# Mutational analysis of an antibody Fv designed against RelE

The starting design was an antibody Fv whose heavy and light chains sat across a surface of helix, strand and loop on the addiction module toxin RelE from Gammaproteobacteria. All structures and binding effects described here were computed estimates, which experiments would need to confirm.

Target sequence: MKIFIVDDTETALSVPLILNAMSHELRISLFNKLNTYVEHGDIYSCKNLKVLKPKIWKYKGTIYKLRVDAGKESIRVLFAKSKEGDIVIIHVFVKTTRKTPQKEAYRAITVNNLLYKLEKKLYIS

Starting design: VH: QVQLQQSGAELVRPGTSVKVSCKASGYTFTVYSIEWIKQRPGQGLEWIGVIEADEGDTNYNEKFRVKATLTADKSSSTAYMQLSSLTSDDSAVYFCARKNLKYWGQGTLVTVSA VL: DIVMTQAAPSVPVTPGESVSISCRSSKSLLNPYGIDLLFWFLQRPGQSPQVLIYRASNRASGVPDRFSGSGSGTAFTLRISRVEAEDVGVYYCMQLNPDANTFGSGTRLEIK

Here is the predicted structure of the unmutated complex.
């Protein structure tokens, strides 16, 4: 299983830009925890995985939302599934409330709707 | 170094089909989608659709959904567009371009003549 | 469907002067990231189009700084300062959305 990340220069829709705004420690912790899922192959059976509900957020397709605790921060990794079962990370944010903030959900949906037009880069394999 | 080389001009009859090729070089073909654009003589640009080169997924402008069929061959790094049921309205230059129209082929003139 | 309107089919210009080319969209192009997915292209006579401006105001690599884009939402402008003979051609705006890319009808820059 591979993890890809959206990084599109022409549109500036870029998850690395979001990650680079995080502290170095947080980025490393997030990377290590994501790599554990790749090594163990259990992300889709993980209890920390939910779906951004299409009926509530009024979008087509499936956006997965993975909870990752990194230090004192609670992070949400939003991703799409490729046909081969690989992960394409489309958005990341630090969670401060129980419900997904409207702004973060719409950002993920924006990227998801354009995904076939956006550059993706290998992040973890 | 990125280059999109298109097949040569086509002179075809109404009611037939034509297939235009677009050979990519200078980059990894499967990493980028290929888009197709129509331009009639003296007229503006129309977006036809896009093909994702790795898995072959397509998305079409609804105007061209019946007219055009996009395919890709990973082994030859070549994208194709087939136009069916040709009419005089299909006479145009057709461009292929890499993702978000960054790199363009030289264009292929298709002339539909009775 | 988003309609892109370039009201002027041509604009005359004297070399060395400045010109502005307008483009309007039927819907806002501003996304939840605060980004306008609006692009400008130049097609010189006998050539393939080339991208000039990404995201309303960001020049593509190798494009002279006398080209600048501005605007947001539904109204956008391409400004060309110190126009040169090589700037002659047709300028297109384009929007990018999930369904289809849509071009404006084009504005021809003509030396008078």
């Amino acid at each position: 299983m591979k993890i890809f990340i959206v990084d599109d220069t022409e549109t500036a829709l870029s998850v690395p830009l979001i990650l680079n705004a995080m502290s170095h420690e947080l980025r490393i912790s997030l990377f290590n925890k994501l790599n554990t899922y790749v090594e163990h192959g259990d992300i889709y059976s993980c209890k920390n995985l939910k779906v951004l509900k299409p009926k509530i957020w009024k979008y087509k397709g499936t956006i997965y939302k993975l909870r990752v605790d990194a230090g004192k921060e609670s992070i949400r990794v939003l991703f799409a599934k490729s046909k081969e079962g690989d992960i394409v990370i489309i958005h990341v944010f630090v969670k401060t409330t129980r419900k997904t903030p409207q702004k973060e959900a719409y950002r993920a949906i924006t990227v998801n709707n354009l995904l076939y037009k956006l550059e993706k880069k290998l992040y973890i394999s | 170094q990125v280059q999109l080389q298109q097949s040569g001009a086509e002179l075809v009859r109404p009611g037939t089909s034509v297939k235009v090729s677009c050979k990519a070089s200078g980059y990894t073909f499967t990493v980028y989608s290929i888009e197709w654009i129509k331009q009639r003589p003296g007229q503006g640009l129309e977006w036809i659709g896009v093909i994702e080169a790795d898995e072959g997924d397509t998305n079409y402008n609804e105007k061209f959904r019946v007219k055009a069929t996009l395919t890709a061959d990973k082994s030859s790094s070549t994208a194709y567009m087939q136009l069916s049921s040709l009419t005089s309205d299909d006479s145009a230059v057709y461009f292929c371009a890499r993702k978000n129209l960054k790199y363009w082929g030289q264009g292929t003139l298709v002339t539909v003549s009775a | 469907d988003i309609v892109m309107t370039q009201a002027a089919p041509s604009v005359p210009v004297t070399p060395g002067e400045s010109v502005s080319i307008s483009c309007r969209s039927s819907k806002s192009l501003l996304n939840p990231y605060g980004i306008d997915l609006l692009f400008w292209f130049l097609q010189r006579p006998g050539q393939s189009p080339q991208v000039l401006i990404y995201r309303a105001s960001n020049r593509a690599s190798g494009v002279p700084d006398r080209f600048s884009g501005s605007g947001s939402g539904t109204a956008f402008t391409l400004r060309i300062s110190r126009v040169e003979a090589e700037d002659v051609g047709v300028y297109y705006c384009m929007q990018l959305n999930p369904d289809a890319n849509t071009f404006g009808s084009g504005t021809r820059l003509e030396i008078k």

Numbering runs sequentially along each chain, without an antibody numbering scheme. Binder residues are marked heavy or light, and the others belong to the target.

Light CDR-L1 lay against Leu13 and the helix bearing Arg107, Thr110 and Val111, while light CDR-L3 met Leu114 and Lys117. Lysines of heavy CDR-H3 faced the acidic Asp8 and Glu10, and heavy CDR-H2 reached Lys83 and Tyr116.

## 1. Light p.Tyr33Leu and p.Tyr54Leu

Light Tyr33 packed against Leu13, His91, Arg107 and Val111 and hydrogen-bonded to His91, while light Tyr54, in the framework, rested on Glu10. The predicted verdict on replacing both was a severely impaired binder. No reliable binding mode emerged. Leucine may have lacked the broad ring surface needed at either site.

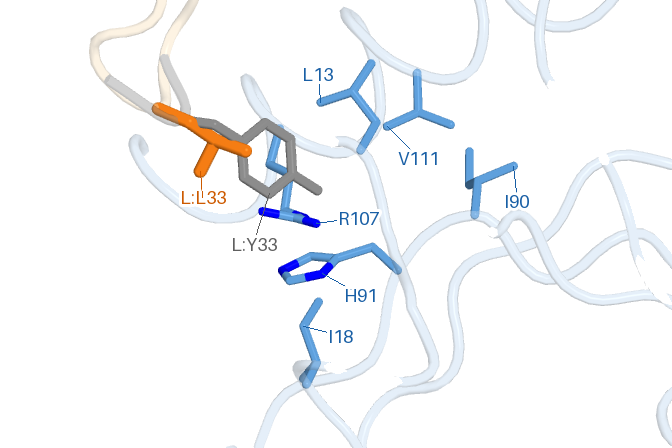
Light p.Tyr33Leu near Leu13, His91, Arg107 and Val111, with the old side chain gray, the new one orange and target residues blue. Each close-up shows one of several predicted models, with close polar atoms joined by dashes; the discussion ignores those that don't recur across predictions.

## 2. Light p.Ala100Leu

Light Ala100, in CDR-L3, only grazed Lys117. With leucine there, predicted recognition of the target deteriorated sharply. The complex could not be modelled with confidence, and so marginal a contact did not explain why.

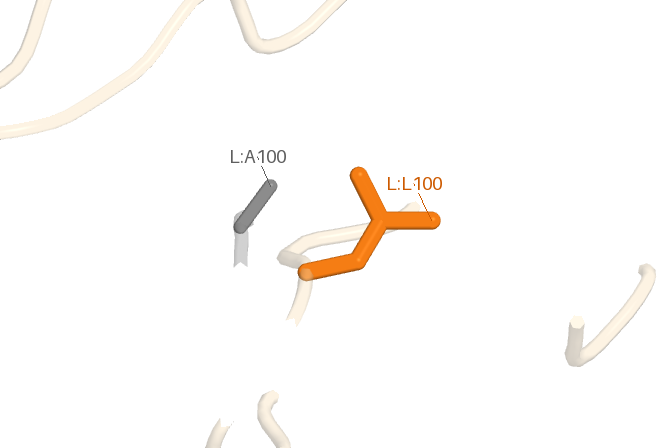
Light p.Ala100Leu, with no target residue close enough to be drawn.

## 3. Heavy p.Lys99Gly and light p.Arg55Glu

Heavy Lys99 formed salt bridges with Asp8 and Glu10, and light Arg55, in CDR-L2, hydrogen-bonded to the backbone of Thr9 and Glu10. Relative to the running best, computed binding fell steeply. The variant had no dependable placement, plausibly because an acidic patch had lost two positive partners and acquired a negative neighbour.

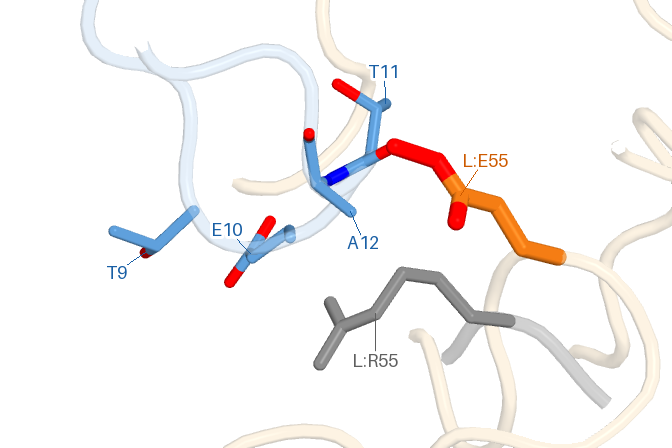
Light p.Arg55Glu beside Thr9, Glu10, Thr11 and Ala12.

## 4. Heavy p.Asn100Lys

Heavy Asn100, in CDR-H3, made only glancing contact with Asp8, Glu10 and Thr11. In the lysine variant, the predicted bond with the target was stronger, and this became the running best.

Heavy Lys100 took over the Asp8 salt bridge from heavy Lys99, packed against Glu10 and Thr11, and hydrogen-bonded to the Lys117 backbone. Its length and charge apparently let it span two target segments, outweighing lost hydrogen bonds to Tyr116 and Glu119.

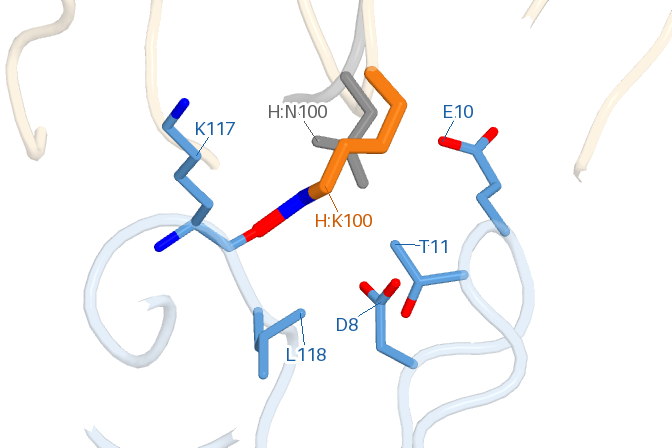
Heavy p.Asn100Lys among Asp8, Glu10, Thr11, Lys117 and Leu118.

## 5. Light p.Pro32Asn and p.Leu96Met

Light Pro32 lay on Tyr106, Arg107 and Thr110, and light Leu96 on Leu114 and Lys117. The two mutations left the modelled hold on the target far looser. No convincing complex formed, perhaps because both replacements were more flexible than the residues they displaced.

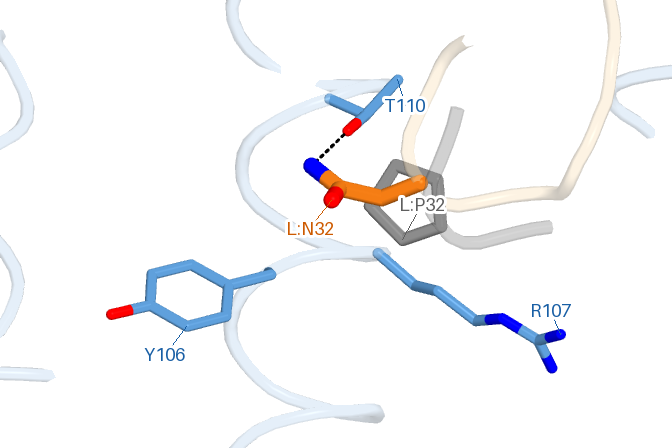
Light p.Pro32Asn facing Tyr106, Arg107 and Thr110.

## 6. Light p.Tyr33Asp and p.Tyr54Arg

Light Tyr33 retained its original contacts, and light Tyr54 now also hydrogen-bonded to Glu10. The computed verdict on charging both positions was a greatly impaired binder. Its orientation was unresolved. Although arginine could in principle pair with Glu10, both rings were gone, and aspartate probably suited Leu13 and Val111 poorly.

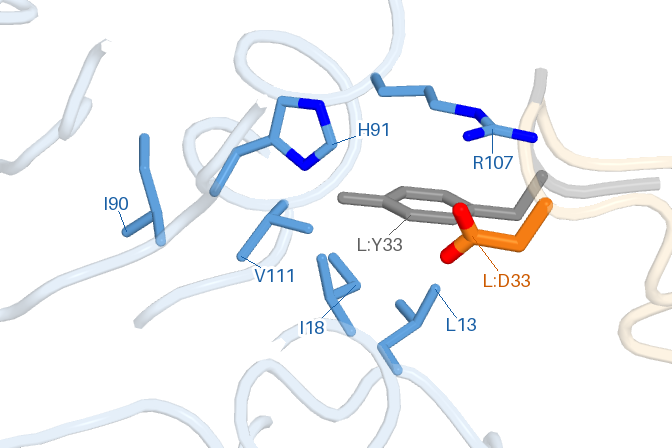
Light p.Tyr33Asp, superposed on the earlier pose, near Leu13, His91, Arg107 and Val111.

## 7. Heavy p.Glu55Lys and light p.Tyr54Val

Heavy Glu55 sat near the like-charged Glu84, while light Tyr54 engaged Glu10. Once both were mutated, predicted recognition declined drastically. Heavy Lys55 did form a salt bridge with Glu84, but light Val54 scarcely reached Glu10, and heavy Lys99 stopped packing there. The new ion pair seemingly could not offset the reduced cover of Glu10.

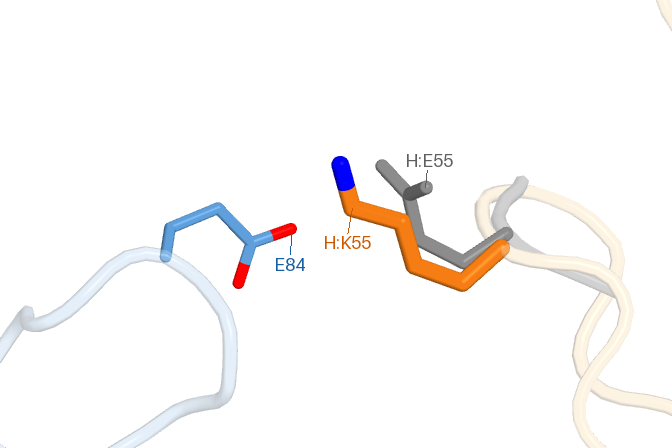
Heavy p.Glu55Lys next to Glu84.

## 8. Heavy p.Thr28Ser and light p.Ile35Pro

Heavy Thr28 had no consistent target contact, whereas light Ile35 packed against Ala12. Binding was predicted to be much poorer than in the running best. No trustworthy pose was obtained. Distortion of CDR-L1 by proline was the likelier cause, though neither mutation was tested alone.

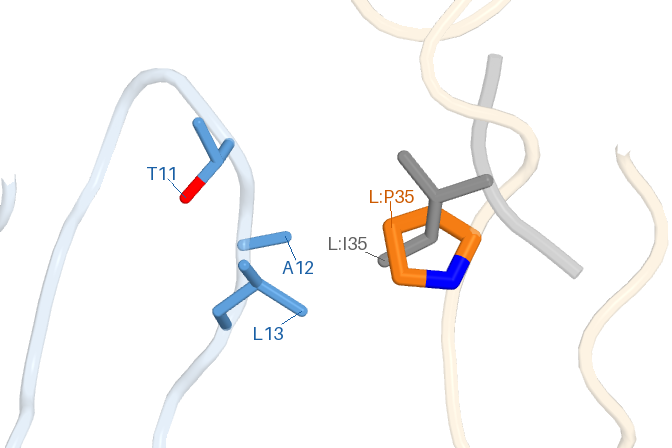
Light p.Ile35Pro alongside Thr11, Ala12 and Leu13.

## 9. Heavy p.Ser33Pro and light p.Leu96Phe

Heavy Ser33, in CDR-H1, by now only brushed Tyr116, and light Leu96 contacted Leu114 and Lys117. The modelled bond with the target was stronger in this variant, which became the running best.

Heavy Pro33 packed against Lys117, and light Phe96 added Thr11 to the leucine's contacts, suggesting that the ring filled the space more completely. Heavy Asn59 regained its hydrogen bond to Tyr116, while light Tyr54 lost its bond to Glu10.

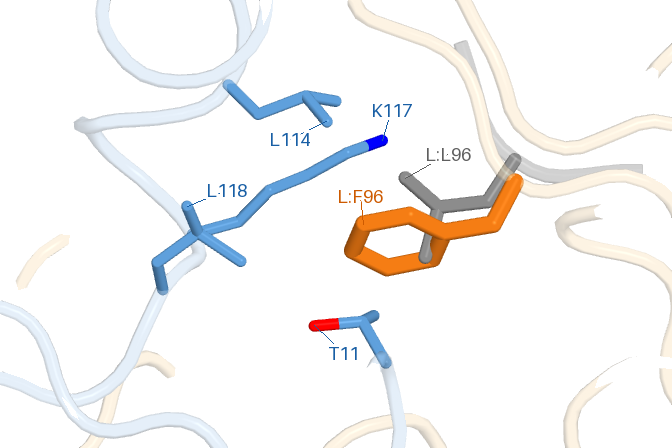
Light p.Leu96Phe among Thr11, Leu114, Lys117 and Leu118.

## 10. Light p.Leu37Pro

Light Leu37, in CDR-L1, rested against Thr11. Proline left the predicted hold much looser. The binder found no well-defined position, presumably because proline shortened the nonpolar side chain and removed a backbone hydrogen-bond donor.

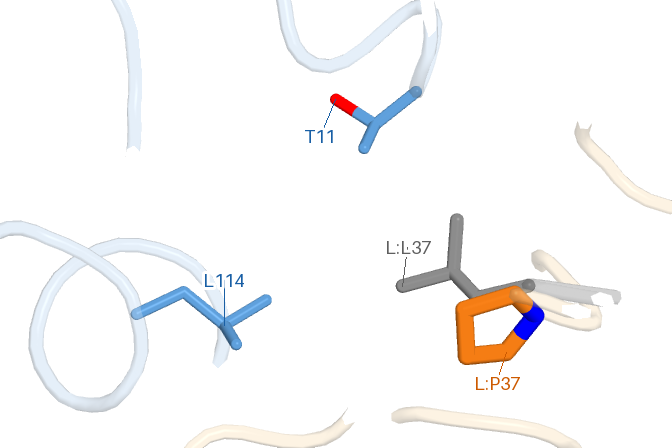
Light p.Leu37Pro, superposed on the earlier pose, near Thr11 and Leu114.

## 11. Light p.Tyr33Phe and p.Asn97Ser

Light Tyr33 still hydrogen-bonded to His91 amid its packing contacts, and light Asn97 bound Lys117 through its own backbone. The predicted verdict was an improved binder, and both mutations were carried forward.

Light Phe33 gave up His91 but packed against Leu13, Arg107, Thr110 and Val111, implying that the hydroxyl was dispensable. Light Ser97 preserved the backbone bond. Which mutation supplied the gain remained unclear.

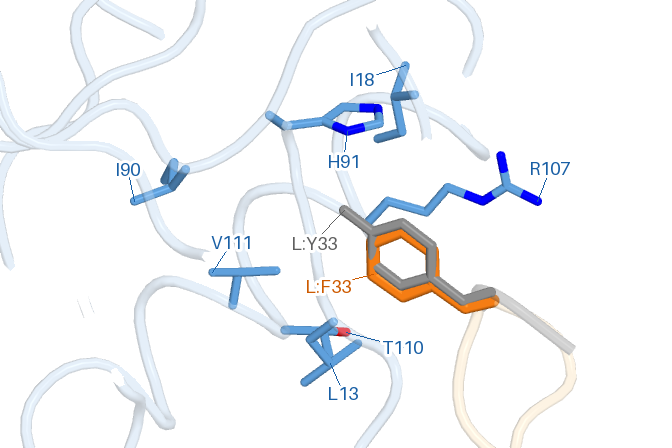
Light p.Tyr33Phe near Leu13, His91, Arg107, Thr110 and Val111.

## 12. Heavy p.Lys100Gln and light p.Pro32Ile

Heavy Lys100 linked Asp8 to the Lys117 backbone, and light Pro32 lay along the helix with a backbone hydrogen bond to Arg107. With both replaced, computed recognition deteriorated. Heavy Gln100 hydrogen-bonded to Glu10 and Glu119 but offered no salt bridge, and light Ile32 lost Thr110 and the backbone bond. Either deficit could have been responsible.

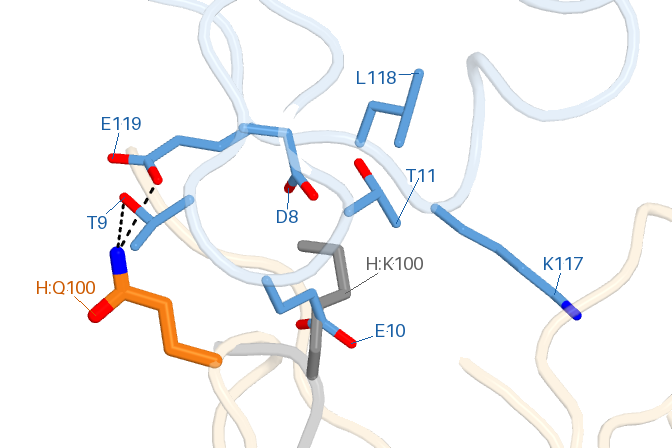
Heavy p.Lys100Gln near Asp8, Glu10, Lys117 and Glu119.

## 13. Light p.Phe33Val and p.Ser97Thr

Light Phe33 covered Leu13, Arg107, Thr110 and Val111, while the light Ser97 backbone bonded to Lys117. Against the running best, predicted binding worsened greatly. Light Thr97 kept its bond, but light Val33 no longer reached Val111, and light Pro32 lost its hydrogen bond to Arg107. Valine was probably too small to seat the loop.

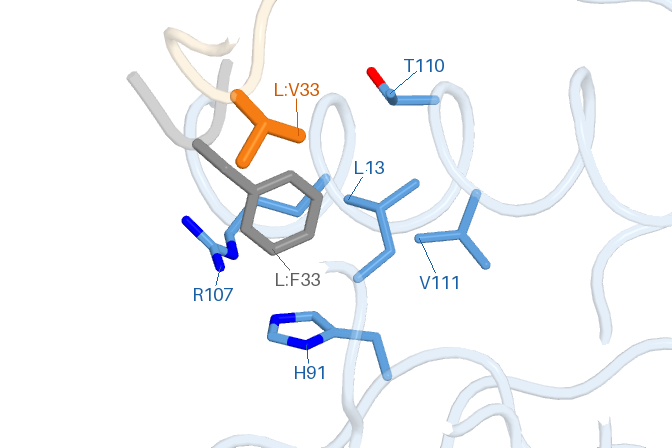
Light p.Phe33Val near Leu13, Arg107, Thr110 and Val111.

## 14. Heavy p.Val50Arg and light p.Tyr54Trp

Heavy Val50 packed against Tyr116 and Lys117, and light Tyr54 against Glu10. The variant's expected bond with the target was far weaker than that of the running best. No credible arrangement resulted. Arginine may have repelled Lys117, or either bulkier residue may have crowded the interface.

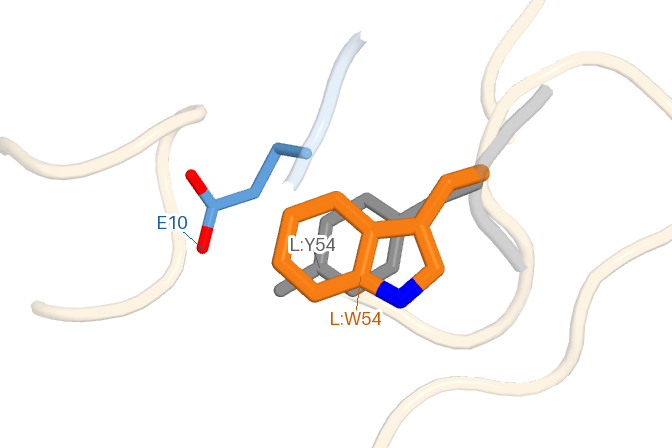
Light p.Tyr54Trp, superposed on the earlier pose, beside Glu10.

## 15. Heavy p.Pro33Ser and light p.Asn101Asp

Heavy Pro33 packed against Lys117, to which light Asn101 hydrogen-bonded. The mutations left the predicted hold tighter, giving a new running best.

Light Asp101 turned the hydrogen bond into a salt bridge, while the restored heavy Ser33 merely skimmed Glu119. Charge pairing probably outweighed the heavy-chain packing lost around Lys117, although it was not isolated. The reversion also suggested that light Phe96 had mattered more than heavy Pro33 in variant 9.

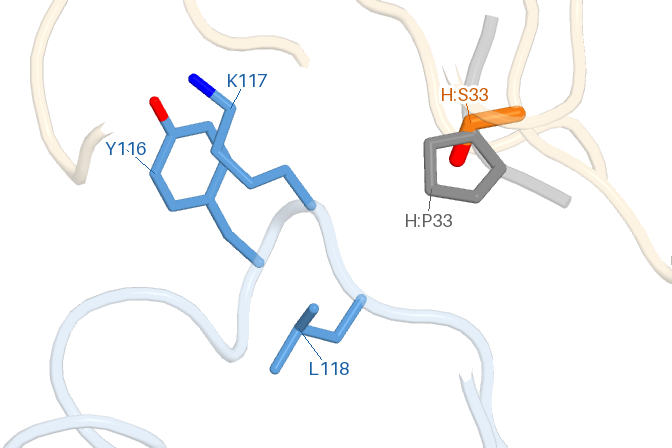
Heavy p.Pro33Ser near Tyr116, Lys117 and Leu118.

## 16. Heavy p.Lys100Ser and light p.Ile35Val

Heavy Lys100 now formed salt bridges with both Asp8 and Glu119, and light Ile35 lay on Ala12. The modelled verdict was a heavily impaired binder. Heavy Ser100 touched only Glu10, light Val35 lost Ala12, and heavy Lys99 shifted its salt bridge from Glu10 to Asp8. Both shorter side chains apparently fell short of their partners.

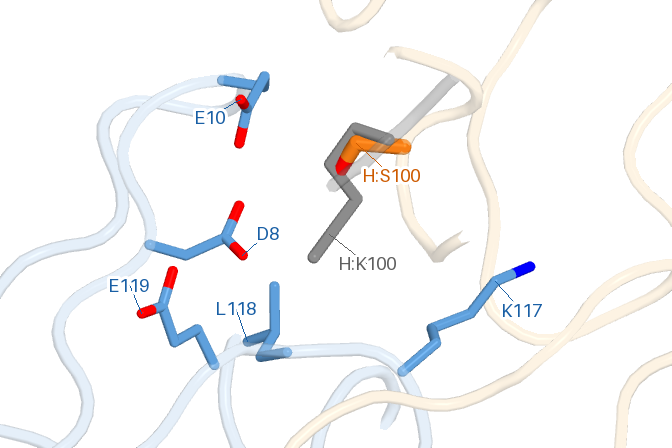
Heavy p.Lys100Ser near Asp8, Glu10, Lys117, Leu118 and Glu119.

## The resulting design and the target's preferences

Variant 15 was best overall, with a confidently modelled interface and far better predicted binding than the start. It carried heavy p.Asn100Lys and light p.Tyr33Phe, p.Leu96Phe, p.Asn97Ser and p.Asn101Asp.

Final design: VH: QVQLQQSGAELVRPGTSVKVSCKASGYTFTVYSIEWIKQRPGQGLEWIGVIEADEGDTNYNEKFRVKATLTADKSSSTAYMQLSSLTSDDSAVYFCARKKLKYWGQGTLVTVSA VL: DIVMTQAAPSVPVTPGESVSISCRSSKSLLNPFGIDLLFWFLQRPGQSPQVLIYRASNRASGVPDRFSGSGSGTAFTLRISRVEAEDVGVYYCMQFSPDADTFGSGTRLEIK

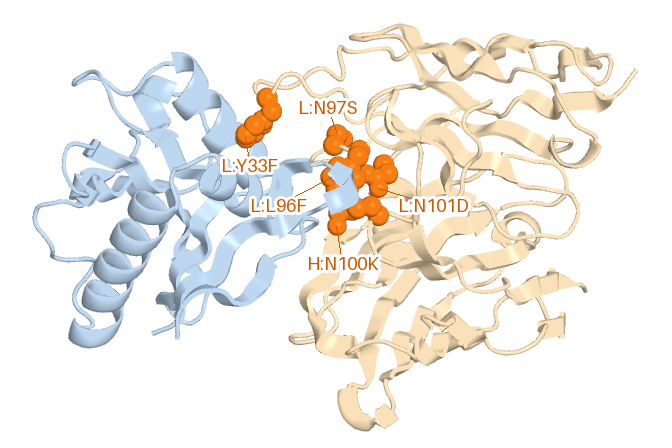
The final complex, with the target pale blue, the binder pale orange and side chains differing from the start as orange spheres.

The predictions favoured complementary charges and well-fitted rings. Asp8, Glu10 and Glu119 were best met by lysines at heavy 99 and 100, with light Arg55 holding the neighbouring backbone. Lys117 suited aspartate at light 101 and backbone hydrogen bonds from CDR-L3. Phenylalanine fitted at light 33, against Leu13 and Val111, and at light 96, between Thr11 and Leu114.

The predictions also favoured retaining light Pro32, Ile35, Leu37, Ala100 and Tyr54, although only Leu37 and Ala100 were tested singly. They argued against new prolines in CDR-L1, small or charged residues at light 33, and any removal of positive charge facing the acidic patch.